# Nanobody changes against a CMP/dCMP-type deaminase domain-containing protein

Target sequence: MSTTPSPSPASTAPGTGREPNAADRDWLALACELAALCPPSATAFSVGAVVVAADGTELARGYSRENDPHDHAEEGALAKVPAGDPRLATATIYSSLEPCARRASRPRPCARLIESAGLRRVVTAWTEPDTFVPDADGTGLLEAAGIPVLTLPDYTAAAQAPNRHLLG

Starting nanobody, numbered sequentially: EVQLVESGGGQVETGGSLRLSCQASGSTSSIFYMAWFRQRPGKEREFVATIYRRLGITTYGSSVKGRFTISRDNAKSTVYLQMNSLKPEDTAVYYCYAESIFGSSWGQGTQVTVSS

This is the structural model for those sequences.
Amino acid sequence: MSTTPSPSPASTAPGTGREPNAADRDWLALACELAALCPPSATAFSVGAVVVAADGTELARGYSRENDPHDHAEEGALAKVPAGDPRLATATIYSSLEPCARRASRPRPCARLIESAGLRRVVTAWTEPDTFVPDADGTGLLEAAGIPVLTLPDYTAAAQAPNRHLLG
Amino acid sequence: EVQLVESGGGQVETGGSLRLSCQASGSTSSIFYMAWFRQRPGKEREFVATIYRRLGITTYGSSVKGRFTISRDNAKSTVYLQMNSLKPEDTAVYYCYAESIFGSSWGQGTQVTVSS
Repeated sequence: MSTTPSPSPASTAPGTGREPNAADRDWLALACELAALCPPSATAFSVGAVVVAADGTELARGYSRENDPHDHAEEGALAKVPAGDPRLATATIYSSLEPCARRASRPRPCARLIESAGLRRVVTAWTEPDTFVPDADGTGLLEAAGIPVLTLPDYTAAAQAPNRHLLG
Repeated sequence: EVQLVESGGGQVETGGSLRLSCQASGSTSSIFYMAWFRQRPGKEREFVATIYRRLGITTYGSSVKGRFTISRDNAKSTVYLQMNSLKPEDTAVYYCYAESIFGSSWGQGTQVTVSS
């Protein structure tokens, strides 16, 4: 029988709906910073991602091209969580850029990987531009699957900073 | 909002060192990264160095890499630029820069003059 209150997950715990909380903002800022670790690229955006359990525990983090020139941040982060981890069903993924709906180099786009992993929510700083993937709609794919995508435009500049050489 | 005040500029001989400071105030928890830029005589403002707030990742302009070091003291909301092996080409006004939720902020600049 526990006589101690639950740990204070509100300080790091993601929100549960479409209203972002302070923890969502802090996790998204971290995701945007992770993009600064990406090897430079002339042909792909630099993206950072963090997967966070409902109780505020960080499950994994990743960034573009972390281990392979074709790695996406979300794919790399999700691959670090054991398949079937029950915390994924209520987890939020924070990604500096909208998860992709199409990939030239691999069969499953990040939006499909997020859907199949069963995540509850996506929080992002920046909508995917058409620069490299025309007509991308990762948000539409995820929303159709019942996974809300929150875009926080106050974080767009942070997400764009490691990508300025790709933006006209 | 975020306000930035630079200090530590001055005159130094070739081969010497200087340390610049930039203190941020206001909504400093909203800062994503801080940076130094410089404007050499007759030139456009150019990037010198960046430090990210949370992970401390640093990047440098090619002309200063190996000679300059950016660092921070988060408790004082201050970033530093340690400039070693200074050359006459480093003569410039050095500006502190911050990117935050509220947009970009610039300091007023501090003059560095490297004499032969």

All structures and binding effects here are computed, and none is measured.

## L55Y/I57S/I101L

Q: How does L55Y/I57S/I101L compare with the starting baseline?

A: Predicted affinity decreases sharply. In the baseline, binder CDR2 residue L55 lies against target L30, E33 and L34, and I57 against A36 and L37. CDR3 residue I101 meets target D154 and Y155. The candidate cannot be placed reliably, leaving the cause unclear.

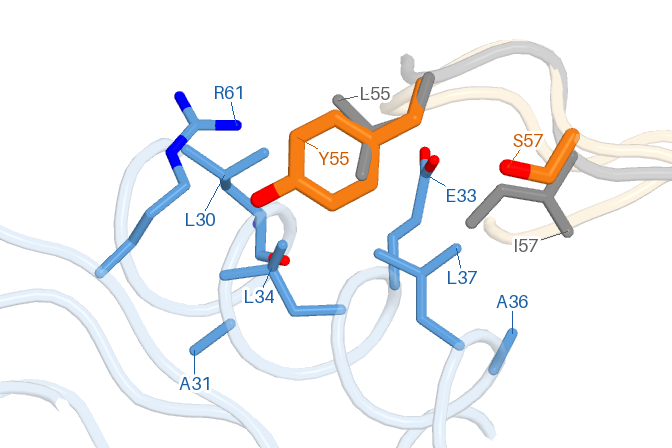
L55Y/I57S overlaid on the baseline pose near target L30, E33 and L37, with old side chains gray, new ones orange and target residues blue. Dashes in these pictures mark polar contacts in a single prediction; the text goes by what most predictions agree on, which may be fewer bonds.

## F32L/Y52F/I57T

Q: What does F32L/Y52F/I57T do?

A: Predicted binding is improved, making this the baseline. In CDR1, L32 keeps target Y155 and A158 but loses A29. In CDR2, F52 adds target P162 to E33 and A36, while T57 retains A36 and L37 and hydrogen-bonds to E33 through backbone and side chain. Elsewhere, binder F47 and T50 reach target R164, and binder R54 loses its salt bridge to D26. Threonine's hydroxyl plausibly suits the acidic E33, but no change is isolated.

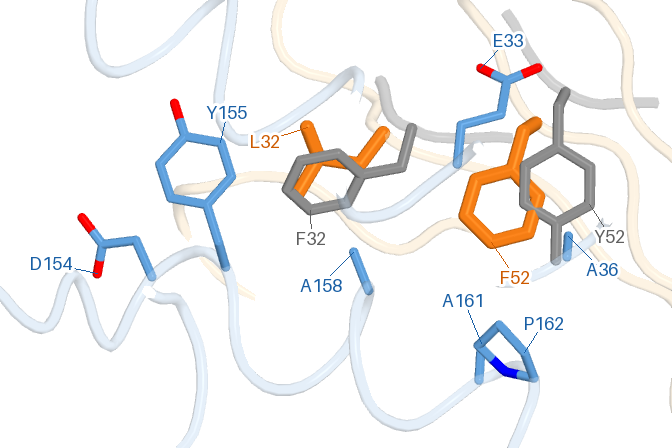
Y52F/F32L beside target E33, A36, Y155 and P162.

## L55M

Q: How does methionine fare at binder position 55?

A: L55M is predicted to weaken binding greatly. M55 keeps the backbone hydrogen bond to target E33 but trades L30 for L34 and L37. Branched leucine may fit against L30 better than a flexible chain.

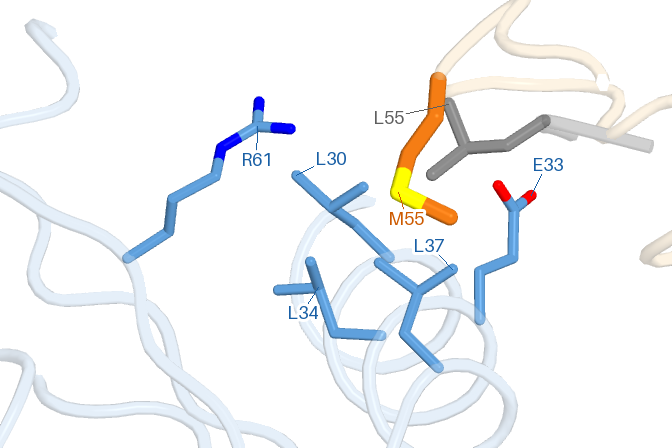
L55M beside target L30, E33, L34 and L37.

## R54I

Q: What follows from R54I in CDR2?

A: Predicted affinity increases, and the change joins the baseline. Arginine's hydrogen bond to the target D26 backbone disappears, as does binder T59's contact with A36. I54 keeps target L30 and the backbone bond to E33, and adds A29. This nonpolar patch probably prefers a compact hydrophobic partner.

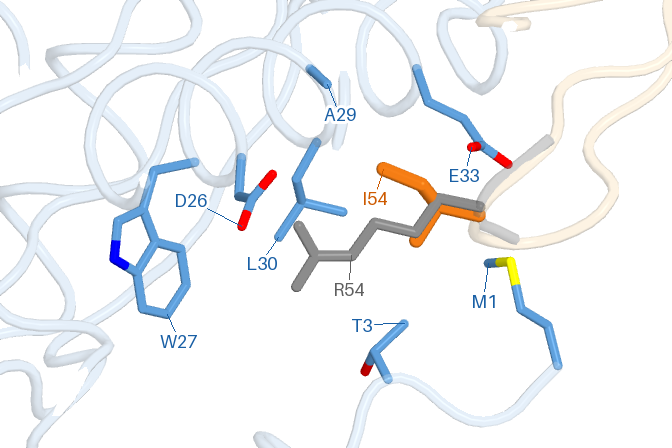
R54I beside target D26, A29, L30 and E33.

## L55M with I54

Q: What does L55M do alongside binder I54?

A: It ranks far lower. L55 rests against target L30 and E33, whereas the methionine candidate has no dependable pose. Hydrophobicity alone seems insufficient here.

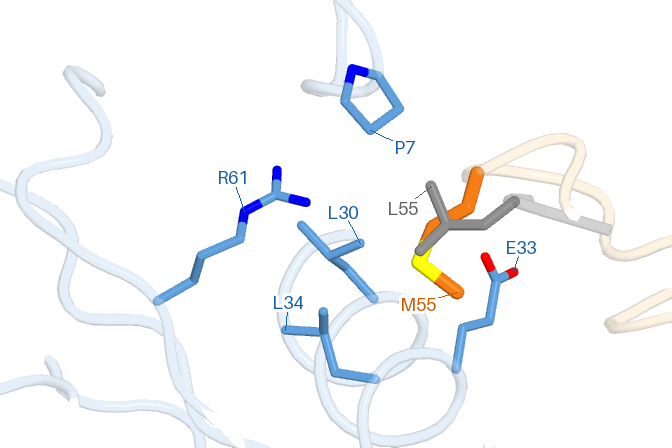
L55M near target L30, E33 and L34.

## F52M/L55N/I101P

Q: How does F52M/L55N/I101P rank?

A: It is computed to be strongly unfavorable. It replaces binder side chains touching target A36 and P162 (F52), L30 (L55) and Y155 (I101). Lost nonpolar packing could be responsible, but the pose is too uncertain to tell.

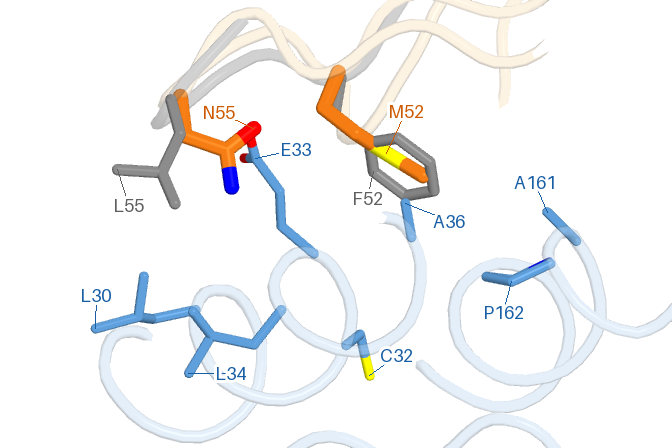
F52M/L55N overlaid on the baseline pose near target L30, E33, A36 and P162.

## L55Y

Q: What happens with L55Y alone?

A: Predicted binding is reduced. Y55 preserves leucine's contacts with target L30 and E33 and adds a hydrogen bond to R61, while binder T59 regains A36. These contacts do not explain the decline.

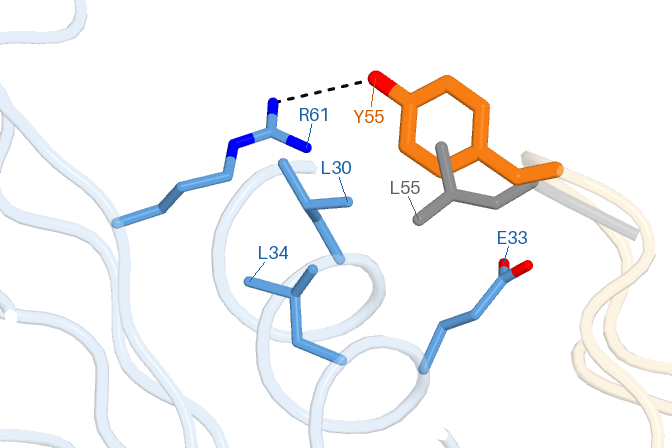
L55Y beside target L30, E33 and R61.

## L32H/L55R

Q: What is the effect of L32H/L55R?

A: Predicted affinity falls steeply. Binder L32 lies against target Y155 and A158, and L55 against L30 and E33. Polar replacements may suit these largely nonpolar contacts poorly, though no reliable pose emerges.

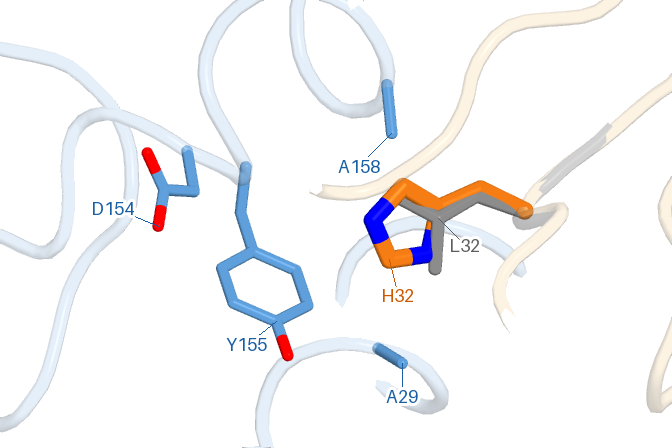
L32H overlaid on the baseline pose near target Y155 and A158.

## L32A/R53K

Q: Where does L32A/R53K rank?

A: Far lower than the baseline. Binder A32 loses target Y155 and only grazes A158, while CDR2 position 53 just brushes target E33 with either residue. Alanine's short reach is the likelier cause, although it is not tested alone.

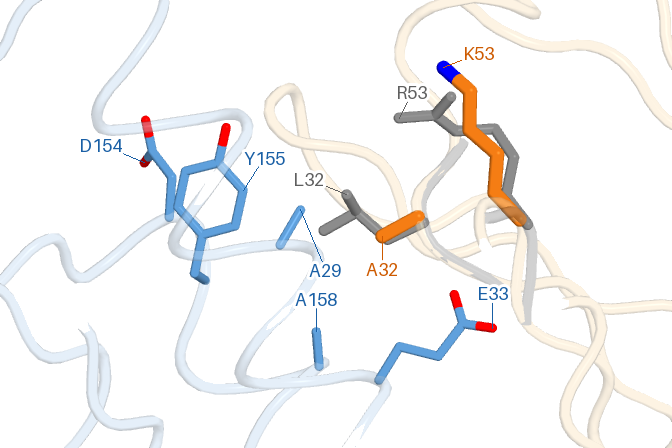
L32A/R53K near target E33, Y155 and A158.

## Y33L/R53Y/T57N

Q: How does Y33L/R53Y/T57N fare?

A: Predicted binding is greatly reduced. In the baseline, CDR1 residue Y33 covers target A158 and A161, R53 contributes little contact, and T57 hydrogen-bonds to target E33. The candidate's placement is uncertain, so their roles cannot be separated.

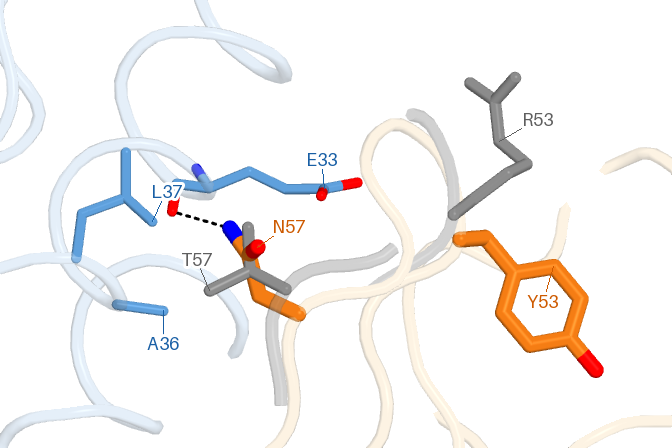
T57N/R53Y near target E33, A36 and L37.

## L32I/Y97E

Q: What does L32I/Y97E do to binding?

A: It is predicted to strengthen binding and becomes the baseline. Binder I32 keeps target Y155 and A158, and T59 regains A36. At the base of CDR3, Y97 has no stable contact, whereas E97 lightly touches target R164. Better shape fit or charge attraction could contribute, but neither change is isolated.

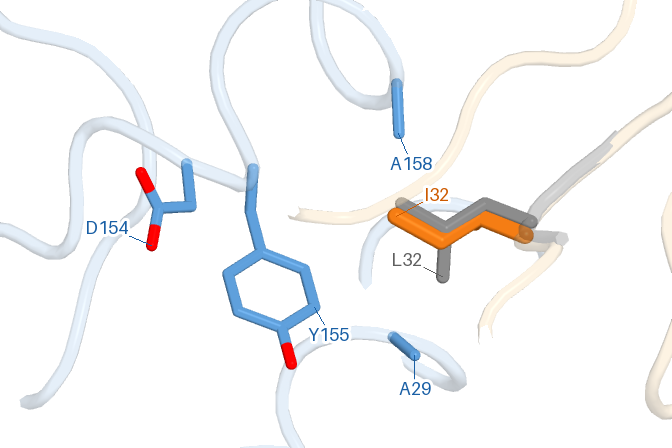
L32I beside target Y155 and A158.

## Y33M/I54N/L55R

Q: How does Y33M/I54N/L55R compare?

A: It ranks much lower. Binder Y33's ring over target A158 and A161 is gone, and polar residues replace the hydrophobic pair against target A29 and L30. That may be a chemical mismatch, but there is no trustworthy pose to check.

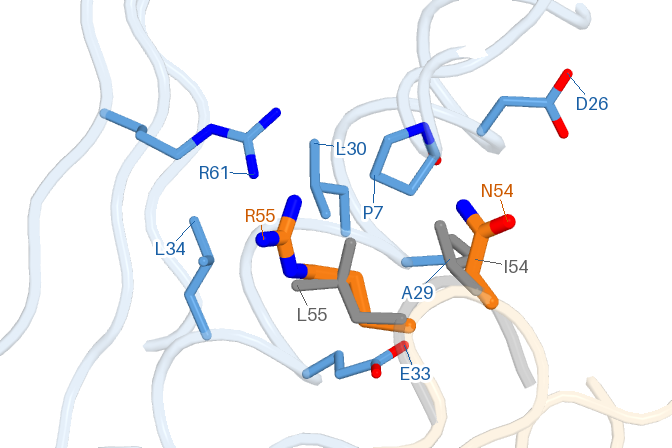
L55R/I54N overlaid on the baseline pose near target A29, L30 and E33.

## T57W/S100K

Q: What results from T57W/S100K?

A: Predicted affinity decreases markedly. Binder T57 fits against target E33, A36 and L37, while S100 in CDR3 skims D154. Tryptophan lacks the hydroxyl and may crowd the helix, though the pose is unresolved and lysine may also contribute.

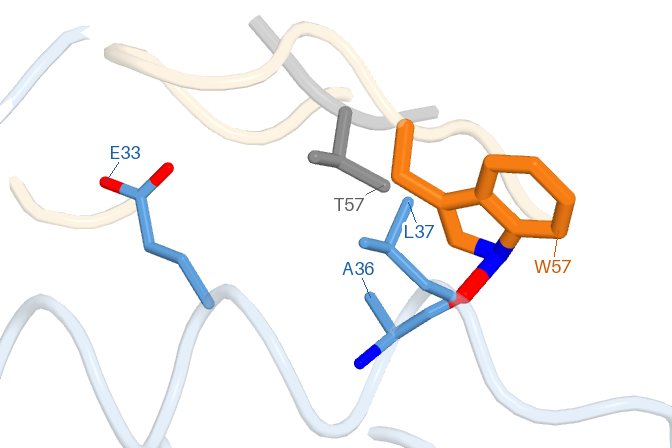
T57W near target E33, A36 and L37.

## F52L/I54L

Q: What about leucines at both positions, F52L/I54L?

A: The pair is computed to be highly unfavorable. Binder F52 spans target E33, A36 and P162, and I54 meets A29 and L30. Both positions stay hydrophobic, so shape may matter, but the candidate cannot be positioned with confidence.

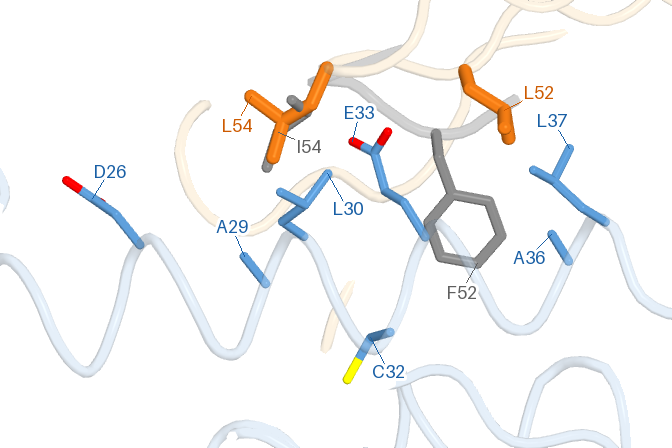
I54L/F52L near target A29, L30, E33 and A36.

## S100R

Q: How does S100R rank?

A: It ranks lower. Like serine, binder R100 only skims target D154, and no salt bridge forms despite the opposite charges. The contacts leave the loss unexplained.

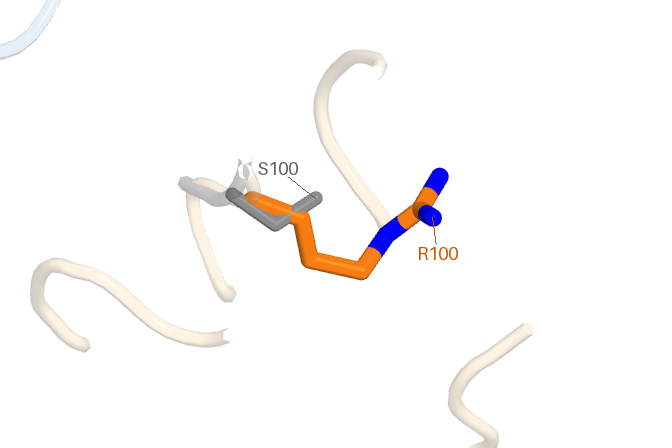
S100R, with no target residue close enough to be drawn.

## G56S

Q: What does G56S do in CDR2?

A: Predicted binding is essentially unchanged, so the baseline keeps glycine. Both residues hydrogen-bond to target E33 through the backbone, which probably explains the tolerance.

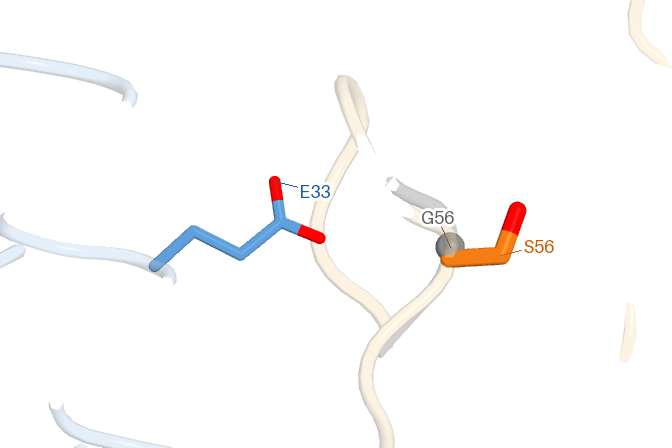
G56S beside target E33.

## T50V/E99G

Q: How does T50V/E99G affect binding?

A: Predicted affinity drops substantially. In CDR2, valine lacks the hydroxyl with which T50 bonds to target R164, and in CDR3, G99 loses glutamate's contact with target A157. Binder E97 gains a salt bridge to R164, apparently without making up for these losses.

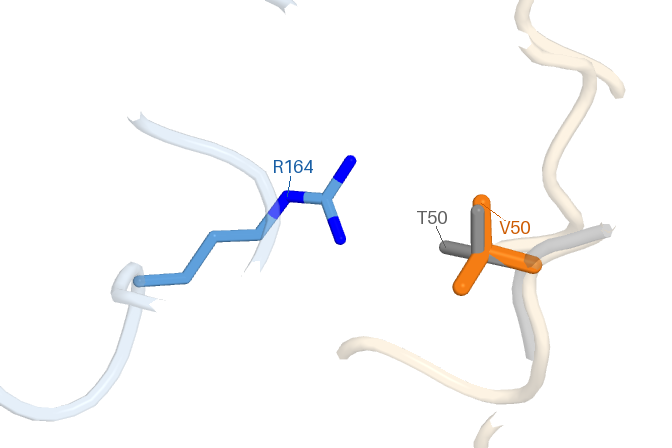
T50V near target R164.

## L55Y with I32 and E97

Q: What does L55Y do on this baseline?

A: It is predicted to weaken binding. Binder Y55 again keeps target L30 and E33 and hydrogen-bonds to R61. The contacts reveal no cause, but an added hydrogen bond evidently does not guarantee a higher rank.

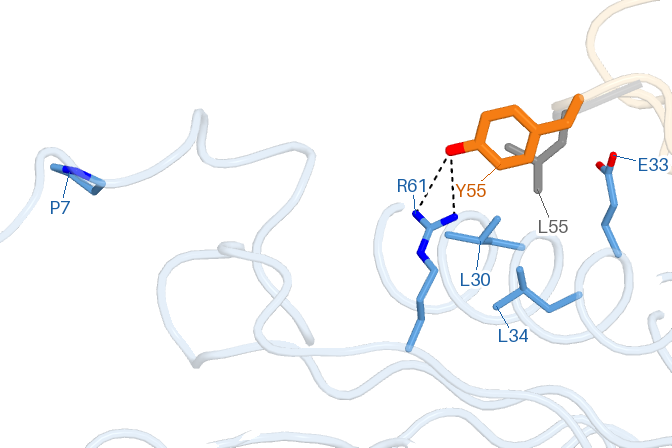
L55Y beside target L30, E33 and R61.

## What this target wants from a binder

The best design carries F32I/Y52F/R54I/I57T/Y97E. It ranks far higher than the start and has a confidently predicted interface.

Best sequence: EVQLVESGGGQVETGGSLRLSCQASGSTSSIIYMAWFRQRPGKEREFVATIFRILGTTTYGSSVKGRFTISRDNAKSTVYLQMNSLKPEDTAVYYCEAESIFGSSWGQGTQVTVSS

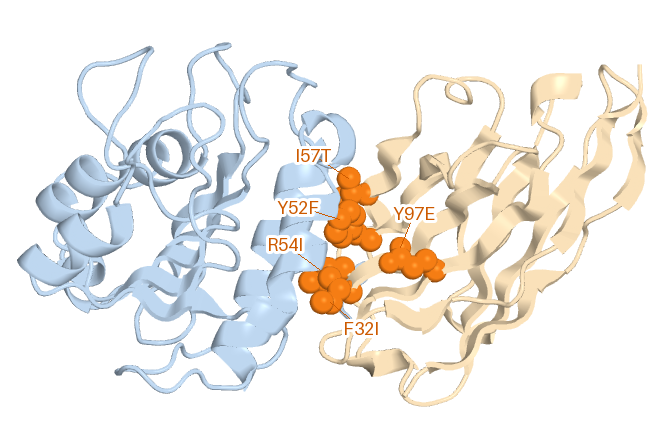
The whole final complex, with the target pale blue, the binder pale orange and side chains differing from the start as orange spheres.

The predictions favor a CDR2 that surrounds target E33 with backbone hydrogen bonds from binder positions 54 to 57, plus the hydroxyl of T57. Around it, they favor branched hydrophobic I54 and L55 against target A29 and L30, and aromatic F52 against A36 and P162. The preferences at 54 and 55 are the clearest, since they rest on single changes.

On the neighboring surface, the favored design sets hydrophobic I32, Y33 and I101 against target D154, Y155, A158 and A161, with binder E99 at A157. Target R164 meets the hydroxyl of binder T50 and the framework rings F37 and F47. Support for these choices comes from contacts and combined changes.

The predictions argue against methionine or tyrosine at binder position 55 and arginine at 54 or 100, while serine is tolerated at 56. Less certainly, they disfavor small or polar residues at 32, replacing Y33 or F52, bulk at 57, and removing the T50 hydroxyl together with the E99 side chain.